# Mutating a minibinder against an Abiotrophia acetyltransferase

The starting design is a 70-residue minibinder set against a GNAT-family acetyltransferase from Abiotrophia. Every structure and binding effect described here comes from computation, and none has been measured.

Target sequence: MTITFREITSDNYSQVLNLKITPEQEAAKFVSPVVRSLADAWFYREEGITYPKAIYSDEDLVGFIMYELDPEEQHVFVWRFLIDQAFQGRGYGRQTIEAVVEMAKQQTQMTKVVADYVDGNEPMKKILLGLGFEETGFDQAINEHIMVYQL

Starting binder sequence: SELTPEEKEKVLEMAYNTAKRRERRARKQDISPDNPLVRATMFEEMRRKAKRLFPGKAEEAYELIIEKYR

In silico complex, binder last:
Amino acid sequence: MTITFREITSDNYSQVLNLKITPEQEAAKFVSPVVRSLADAWFYREEGITYPKAIYSDEDLVGFIMYELDPEEQHVFVWRFLIDQAFQGRGYGRQTIEAVVEMAKQQTQMTKVVADYVDGNEPMKKILLGLGFEETGFDQAINEHIMVYQL
Amino acid sequence: SELTPEEKEKVLEMAYNTAKRRERRARKQDISPDNPLVRATMFEEMRRKAKRLFPGKAEEAYELIIEKYR
Repeated sequence: MTITFREITSDNYSQVLNLKITPEQEAAKFVSPVVRSLADAWFYREEGITYPKAIYSDEDLVGFIMYELDPEEQHVFVWRFLIDQAFQGRGYGRQTIEAVVEMAKQQTQMTKVVADYVDGNEPMKKILLGLGFEETGFDQAINEHIMVYQL
Repeated sequence: SELTPEEKEKVLEMAYNTAKRRERRARKQDISPDNPLVRATMFEEMRRKAKRLFPGKAEEAYELIIEKYR
């Protein structure tokens, strides 16, 4: 099984919009709905650094990711990321972050990958620590731990 | 110690990019960019970048930022 990031097209648009996290995750506000992420991607489109993508495991649509390729900060930033509730607990979340790190290694100007998680999101914390991300701070305004992988 | 017109443009460009990034981070959690903690974090970051990018002119650069974004 190989994780790939694909464009959102007429063939997968409705399916991508229908991706769901668990009710507990929604209540904790660990990640925004896909429609909100797409609205944000459209809103910030003139900056040219925001990339909404569908996550596939082989030919299965399993999730959504939105990342930034930020040349000023020299980082790849995972803005939003979710795995559909039907596919959770299968290692896709870990594999997705691994794929982001590998993509970032191909970026000539990037020095790090940044991923944040909402305080209390233990599954995301475990993934990031297990992949060698280190906590560098906490953003009190948004209640998120700032995690960095140096490239 | 005086910023050239080119340096002023670079200060304002850095400040603009920083402000937009902080706005995106606040919206991650549906928090207004006018939130005092968001604004304080934004200005702290701008001051830090001004000191790093314009050594010897950091106070003038920061005064320009404050005038623009206060």

The binder's first helix makes most of the contacts. Its Arg21, Arg22, Arg24, Arg25 and Lys28 form salt bridges with acidic target residues, and several also lie against the target's aromatic Tyr44, Phe77 and Trp79. The following loop reaches the target's Arg36 and Ile142, and the second helix adds binder Leu37 and Lys49. Each design is compared with the baseline, the best design up to that point.

## The second helix and the aromatic strands

Variant K49H is predicted to be a severely compromised binder. In the baseline, Lys49 of the binder's second helix forms a salt bridge with target Glu73. Histidine is shorter and mostly neutral, so it probably cannot maintain that pairing. The variant has no reliable placement on the target, so its own contacts are unknown.

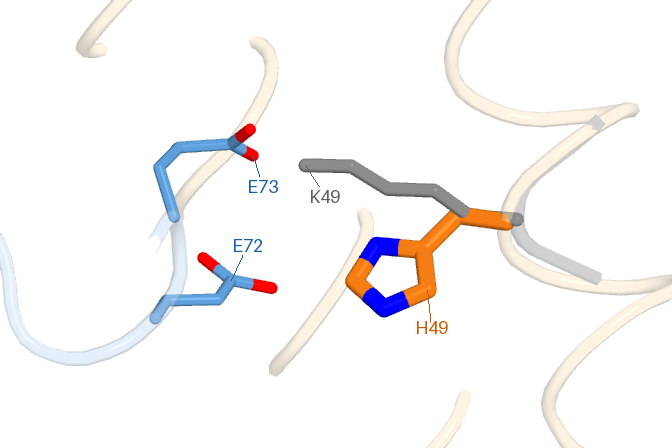
K49H overlaid on the baseline pose near target Glu72 and Glu73, with the old side chain gray, the new one orange and target residues blue. The close-ups each come from a single predicted structure, whose polar contacts are dashed; the text follows the consensus of the predictions, so the two can differ.

Predicted binding by the R25L, K28L, I31S variant trails the baseline by a wide margin. Binder Arg25 and Lys28 pair with target Glu68 and Glu144 and both lean on Phe77, while binder Ile31 touches Ile142. Leucines offer nonpolar surface but no charge, and serine offers little for packing. No dependable pose emerges, and the loss cannot be assigned to one mutation.

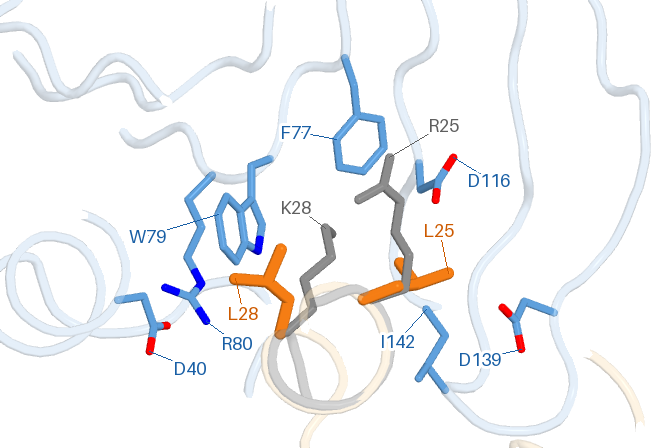
K28L and R25L laid onto the baseline pose, with target residues including Phe77, Trp79 and Arg80.

Under L37W, predicted affinity goes down. Leu37, in the binder's second helix, rests against the target loop at Gln140 and Ala141. Tryptophan may be too bulky for this spot, though the variant's pose is too uncertain to show a clash.

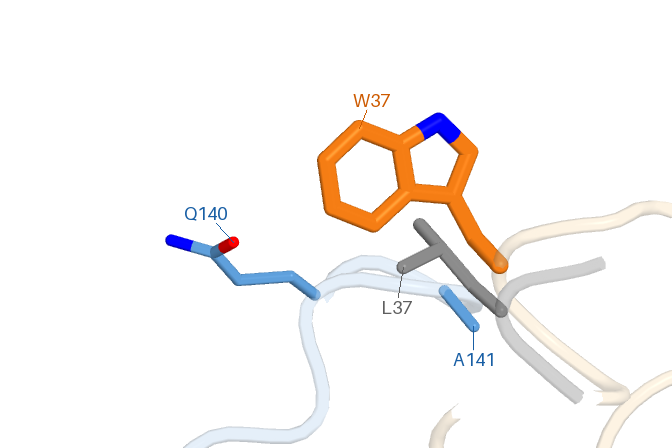
L37W beside target Gln140 and Ala141.

## The basic face of the first helix

The R22A, R25V, E45M variant, modelled with the target, is seemingly a much weaker binder. It removes the arginines that pair with target Asp139 and Glu68, along with binder Glu45, which sits near the like-charged target Glu73. Any relief of that repulsion is probably outweighed by the lost salt bridges, but the model settles on no clear arrangement.

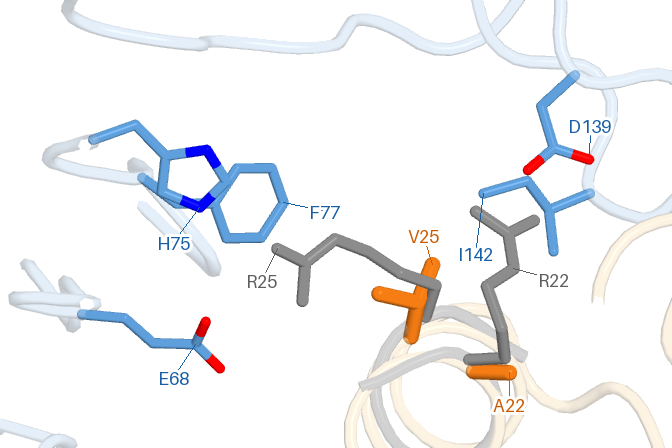
R25V and R22A superimposed on the baseline pose near target Glu68, Phe77 and Asp139.

After R25M, the expected affinity is lower. This design isolates binder Arg25. Methionine is long and flexible and could in principle still lie against target Phe77, but it cannot form a salt bridge with Glu68. With the pose unresolved, the importance of the charge remains an inference.

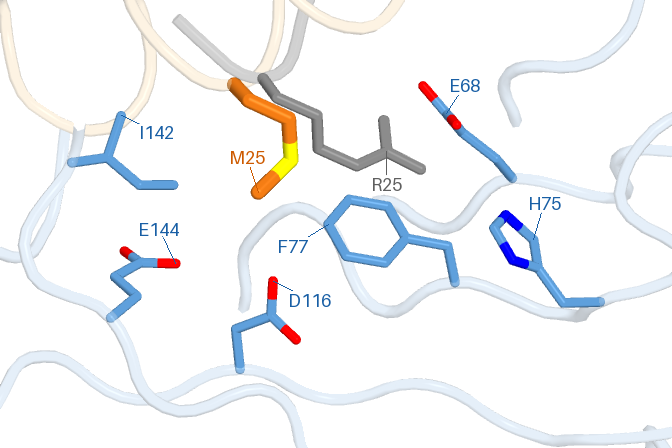
R25M among target residues including Glu68, His75 and Phe77.

If R25E, Q29H and L37I are introduced, the predicted verdict is major impairment. Glutamate at binder position 25 would face target Glu68 with the same charge. Histidine replaces binder Gln29, which hydrogen-bonds to target Glu144 and touches Ile142, and isoleucine reshapes the contact with Gln140 and Ala141. Repulsion is a plausible cause, although the mutations come together and yield no trustworthy pose.

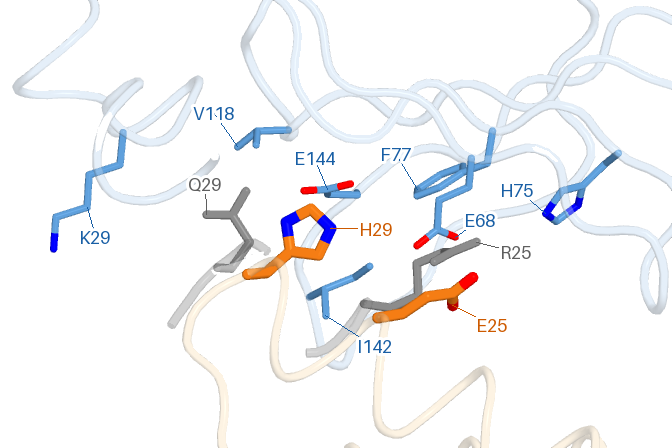
Q29H and R25E near target Glu68, Phe77, Ile142 and Glu144.

## Around the target's Tyr44 and Ile142

Variant K20H behaves in the model as a binder roughly equivalent to the baseline. Binder Lys20 lies against target Tyr44 and Glu47, whereas His20 hydrogen-bonds to Glu47. Binder Arg24 also loses its packing against Glu68. The gain and losses may cancel, and Lys20 stays.

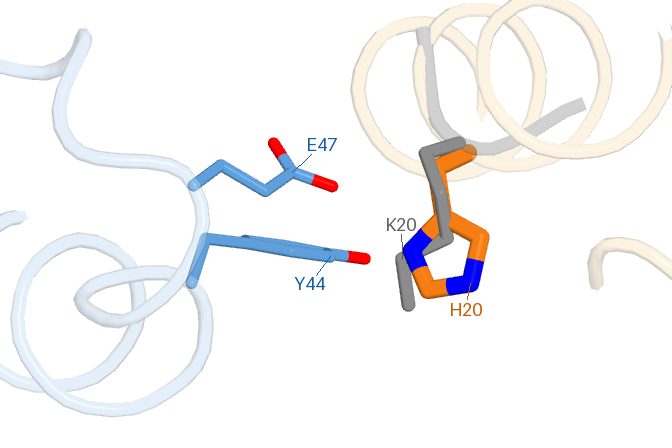
K20H beside target Tyr44 and Glu47.

Computed binding by the T18V, A26L, I31V variant falls short of the baseline. In the binder's first helix, Thr18 only grazes target Glu72 and Ala26 only grazes Ile142, while loop residue Ile31 sits against Ile142. The variant cannot be placed with confidence, and these modest contacts do not explain the decline.

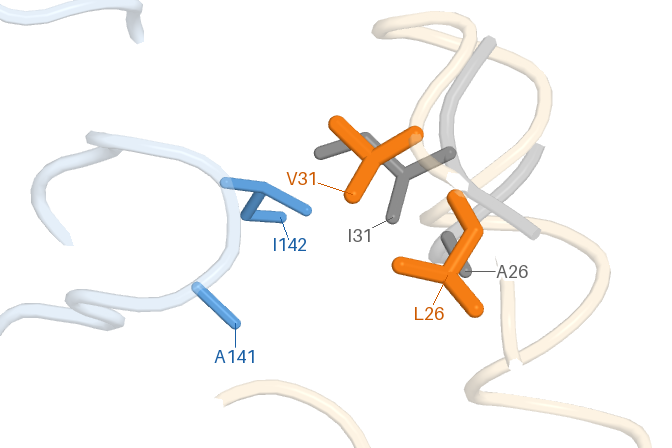
I31V and A26L near target Ala141 and Ile142.

## The middle and end of the first helix

Under R25K, R27E and K28I, predicted affinity drops sharply. Lysine keeps the charge at binder position 25 with less reach. Glutamate reverses the charge of binder Arg27, which contacts target Tyr44, Arg36 and Arg80, and isoleucine gives up the salt bridge to target Glu144. The pose is uncertain, and the combination cannot tell whether lysine alone would serve.

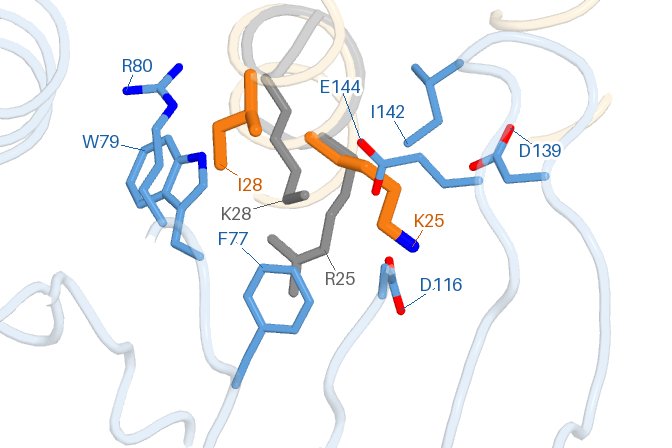
K28I and R25K overlaid on the baseline pose near target Phe77, Trp79 and Glu144.

The R22E variant appears in modelling to be a weaker binder. Binder Arg22 forms a salt bridge with target Asp139, and glutamate would put two negative charges together there. That is the likely reason, though no firm pose is available to confirm it.

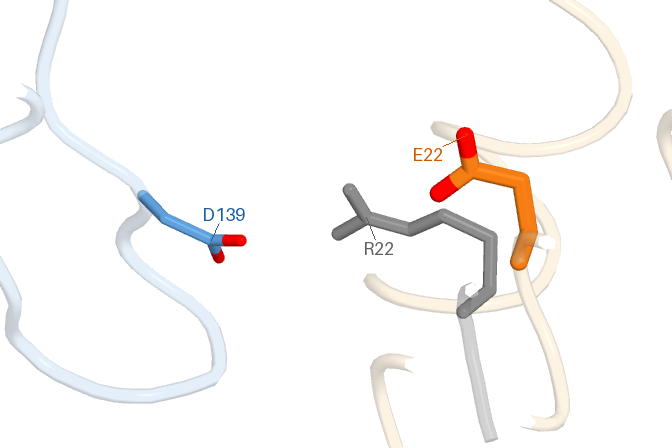
R22E near target Asp139.

## The start of the first helix and the target's acidic loop

After M14F, the predicted affinity is higher. Binder Met14 just brushes target Glu72, and Phe14 makes no lasting target contact. Elsewhere, binder Glu23 gains a hydrogen bond to target Tyr44 and Lys20 loses its contact with Glu47. The effect may be indirect, perhaps through how the helix sits, but the contacts do not establish this. M14F enters the baseline.

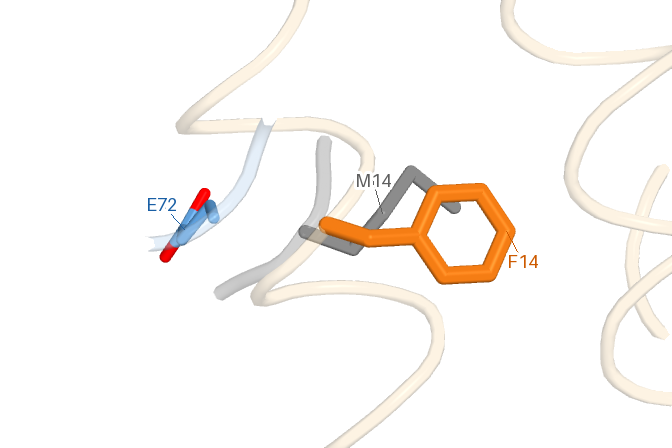
M14F with target Glu72.

If E23L, R25F and L37N are introduced, the computed verdict is severe impairment. Leucine cannot supply the hydrogen bond from binder Glu23 to target Tyr44. Phenylalanine might stack with target Phe77 but cannot pair with Glu68, and asparagine puts a polar group against target Ala141. Any of these could contribute, and no credible pose separates them.

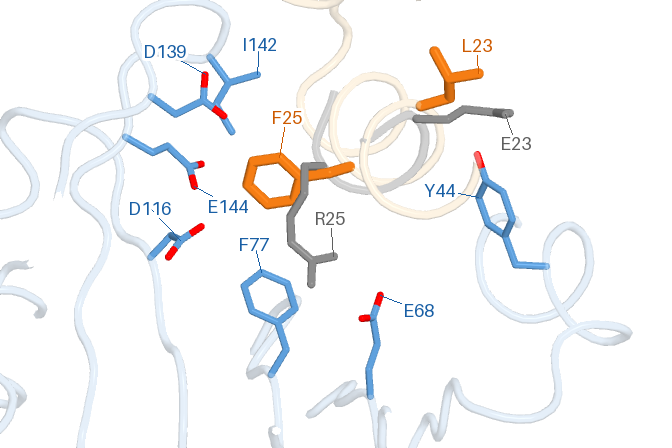
R25F and E23L laid onto the baseline pose near target Tyr44, Glu68 and Phe77.

Variant R21N is predicted to be a heavily compromised binder. Binder Arg21 both lies along target Glu73 and forms a salt bridge with it. Short, neutral asparagine probably does neither, and the complex is no longer well defined. Together with K49H, this suggests that the acidic loop favors long, positively charged partners.

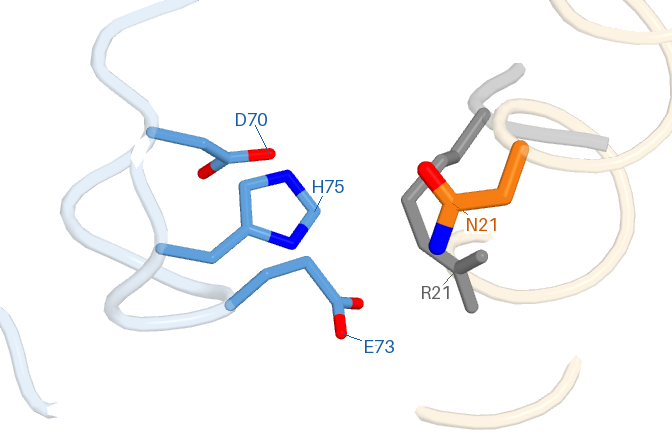
R21N near target Asp70, Glu73 and His75.

## The second helix away from the target

Predicted binding by the L53Y variant resembles that of the baseline. Neither leucine nor tyrosine at this binder position keeps in contact with the target, which fits the neutral result. Leu53 is retained.

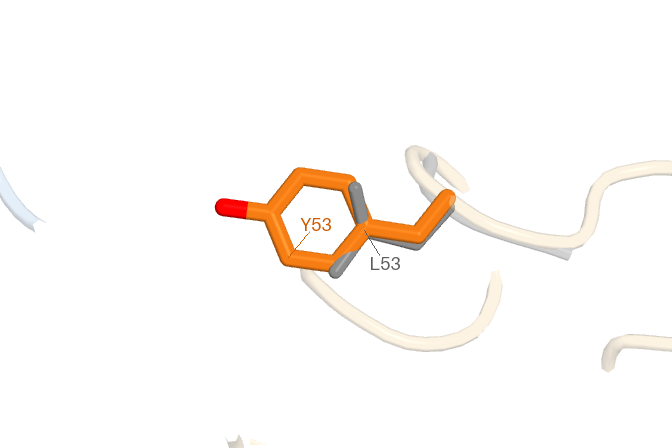
L53Y, with no target residue close enough to be drawn.

## The tip of the first helix and its surroundings

Under R24G, K28N and I31V, expected affinity falls steeply. In the current baseline, binder Arg24 pairs with target Glu47, Glu68 and Asp70 and lies against Tyr44 and Trp79. Binder Lys28 pairs with Glu144 and touches Phe77 and Trp79. Glycine and asparagine give up both charge and reach, which seems more consequential than shortening Ile31 beside target Ile142. The mutations are not separated, however, and the pose is unreliable.

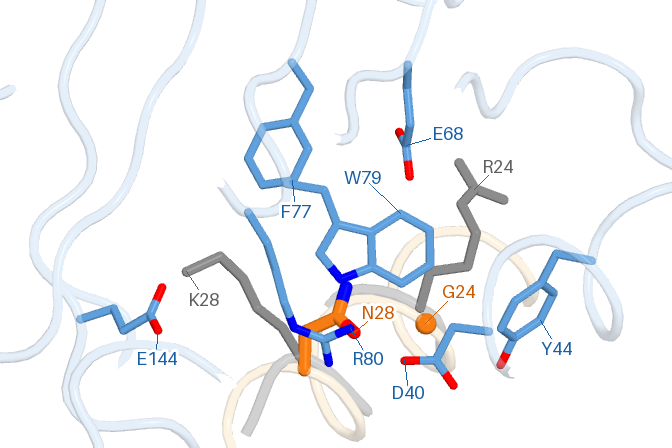
K28N and R24G superimposed on the baseline pose near target Tyr44, Glu68, Trp79 and Glu144.

The R27G variant, modelled in the complex, is seemingly a stronger binder. Gly27 keeps the backbone hydrogen bond to target Arg36 but loses the arginine's contacts with Tyr44 and Arg80. Binder Lys20 now lies against Tyr44, while binder Lys28 trades its packing against Phe77 and Glu144 for contact with Ile142 and a hydrogen bond to the Trp79 backbone. Binder Arg24 loses its salt bridge to Asp70. Removing a bulky positive side chain near the target's arginines may let the helix settle more comfortably. R27G is carried forward.

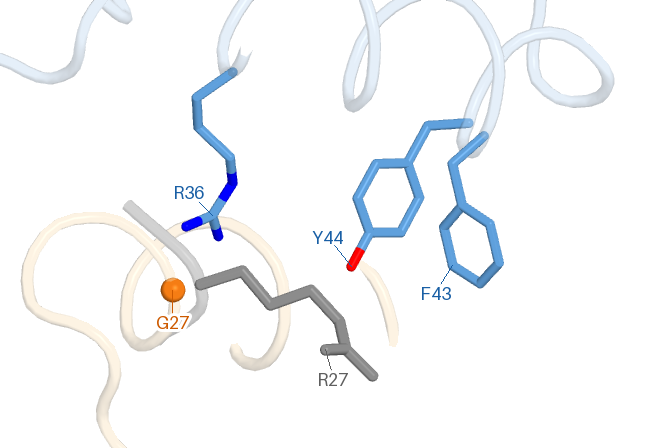
R27G near target Arg36, Phe43 and Tyr44.

After I31V, E45A and R70G, the computed affinity is higher. Binder Val31 still touches target Ile142, and Ala45 removes the negative charge near target Glu73. Binder position 70 has no persistent target contact before or after. Binder Arg21 gains a salt bridge to target Asp70. Reduced repulsion is a reasonable explanation, but no design tests these mutations singly. All three are kept.

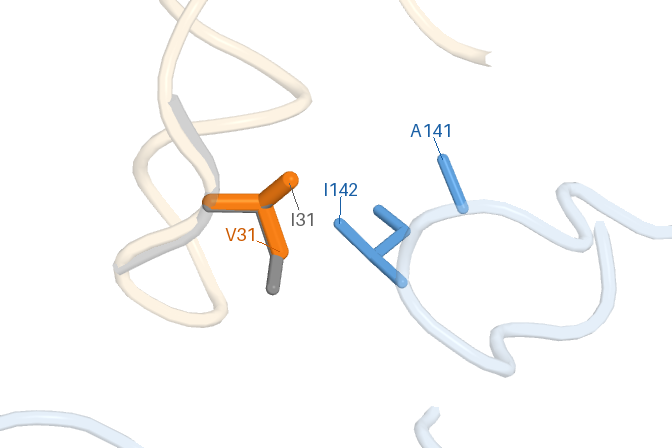
I31V beside target Ala141 and Ile142.

## The resulting complex

The best design carries M14F, R27G, I31V, E45A and R70G. It is predicted to bind far better than the start, with a confidently modelled interface.

Final binder sequence: SELTPEEKEKVLEFAYNTAKRRERRAGKQDVSPDNPLVRATMFEAMRRKAKRLFPGKAEEAYELIIEKYG

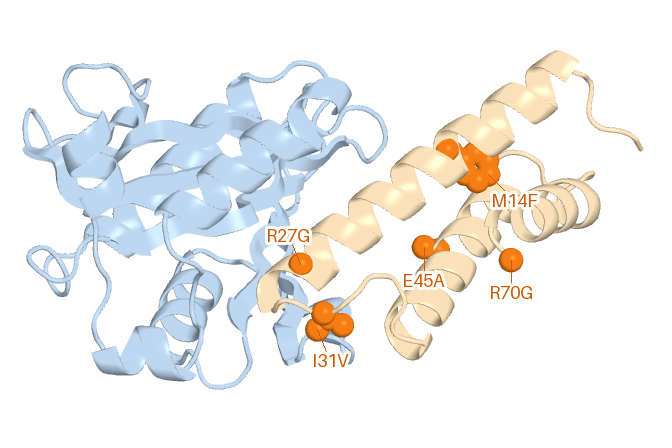
The whole final complex, with the target pale blue, the binder pale orange and side chains that differ from the start as orange spheres.

## What this target wants

The predictions favor long, positively charged binder side chains facing the target's acidic residues. Single mutations support Arg21 and Lys49 at the loop containing Glu73, Arg22 at Asp139, and Arg25 at Glu68. Binder Arg24 and Lys28 also look central, combining salt bridges with packing against Trp79, although they are mutated only in combinations.

Around this core, the final model has binder Asn17, Glu23, Gln29 and Asp30 making polar contacts with target Glu72, Tyr44, Glu144 and Arg36, respectively. Moderate nonpolar side chains at binder positions 31 and 37 suit the target loop from Gln140 to Ile142. Glycine is favored over arginine at 27 and phenylalanine over methionine at 14, while 20 and 53 tolerate the substitutions tried.

The predictions argue against neutralizing or reversing the charges that form the core salt bridges, against tryptophan at binder position 37 and, more tentatively, against an acidic side chain near the target's Glu73.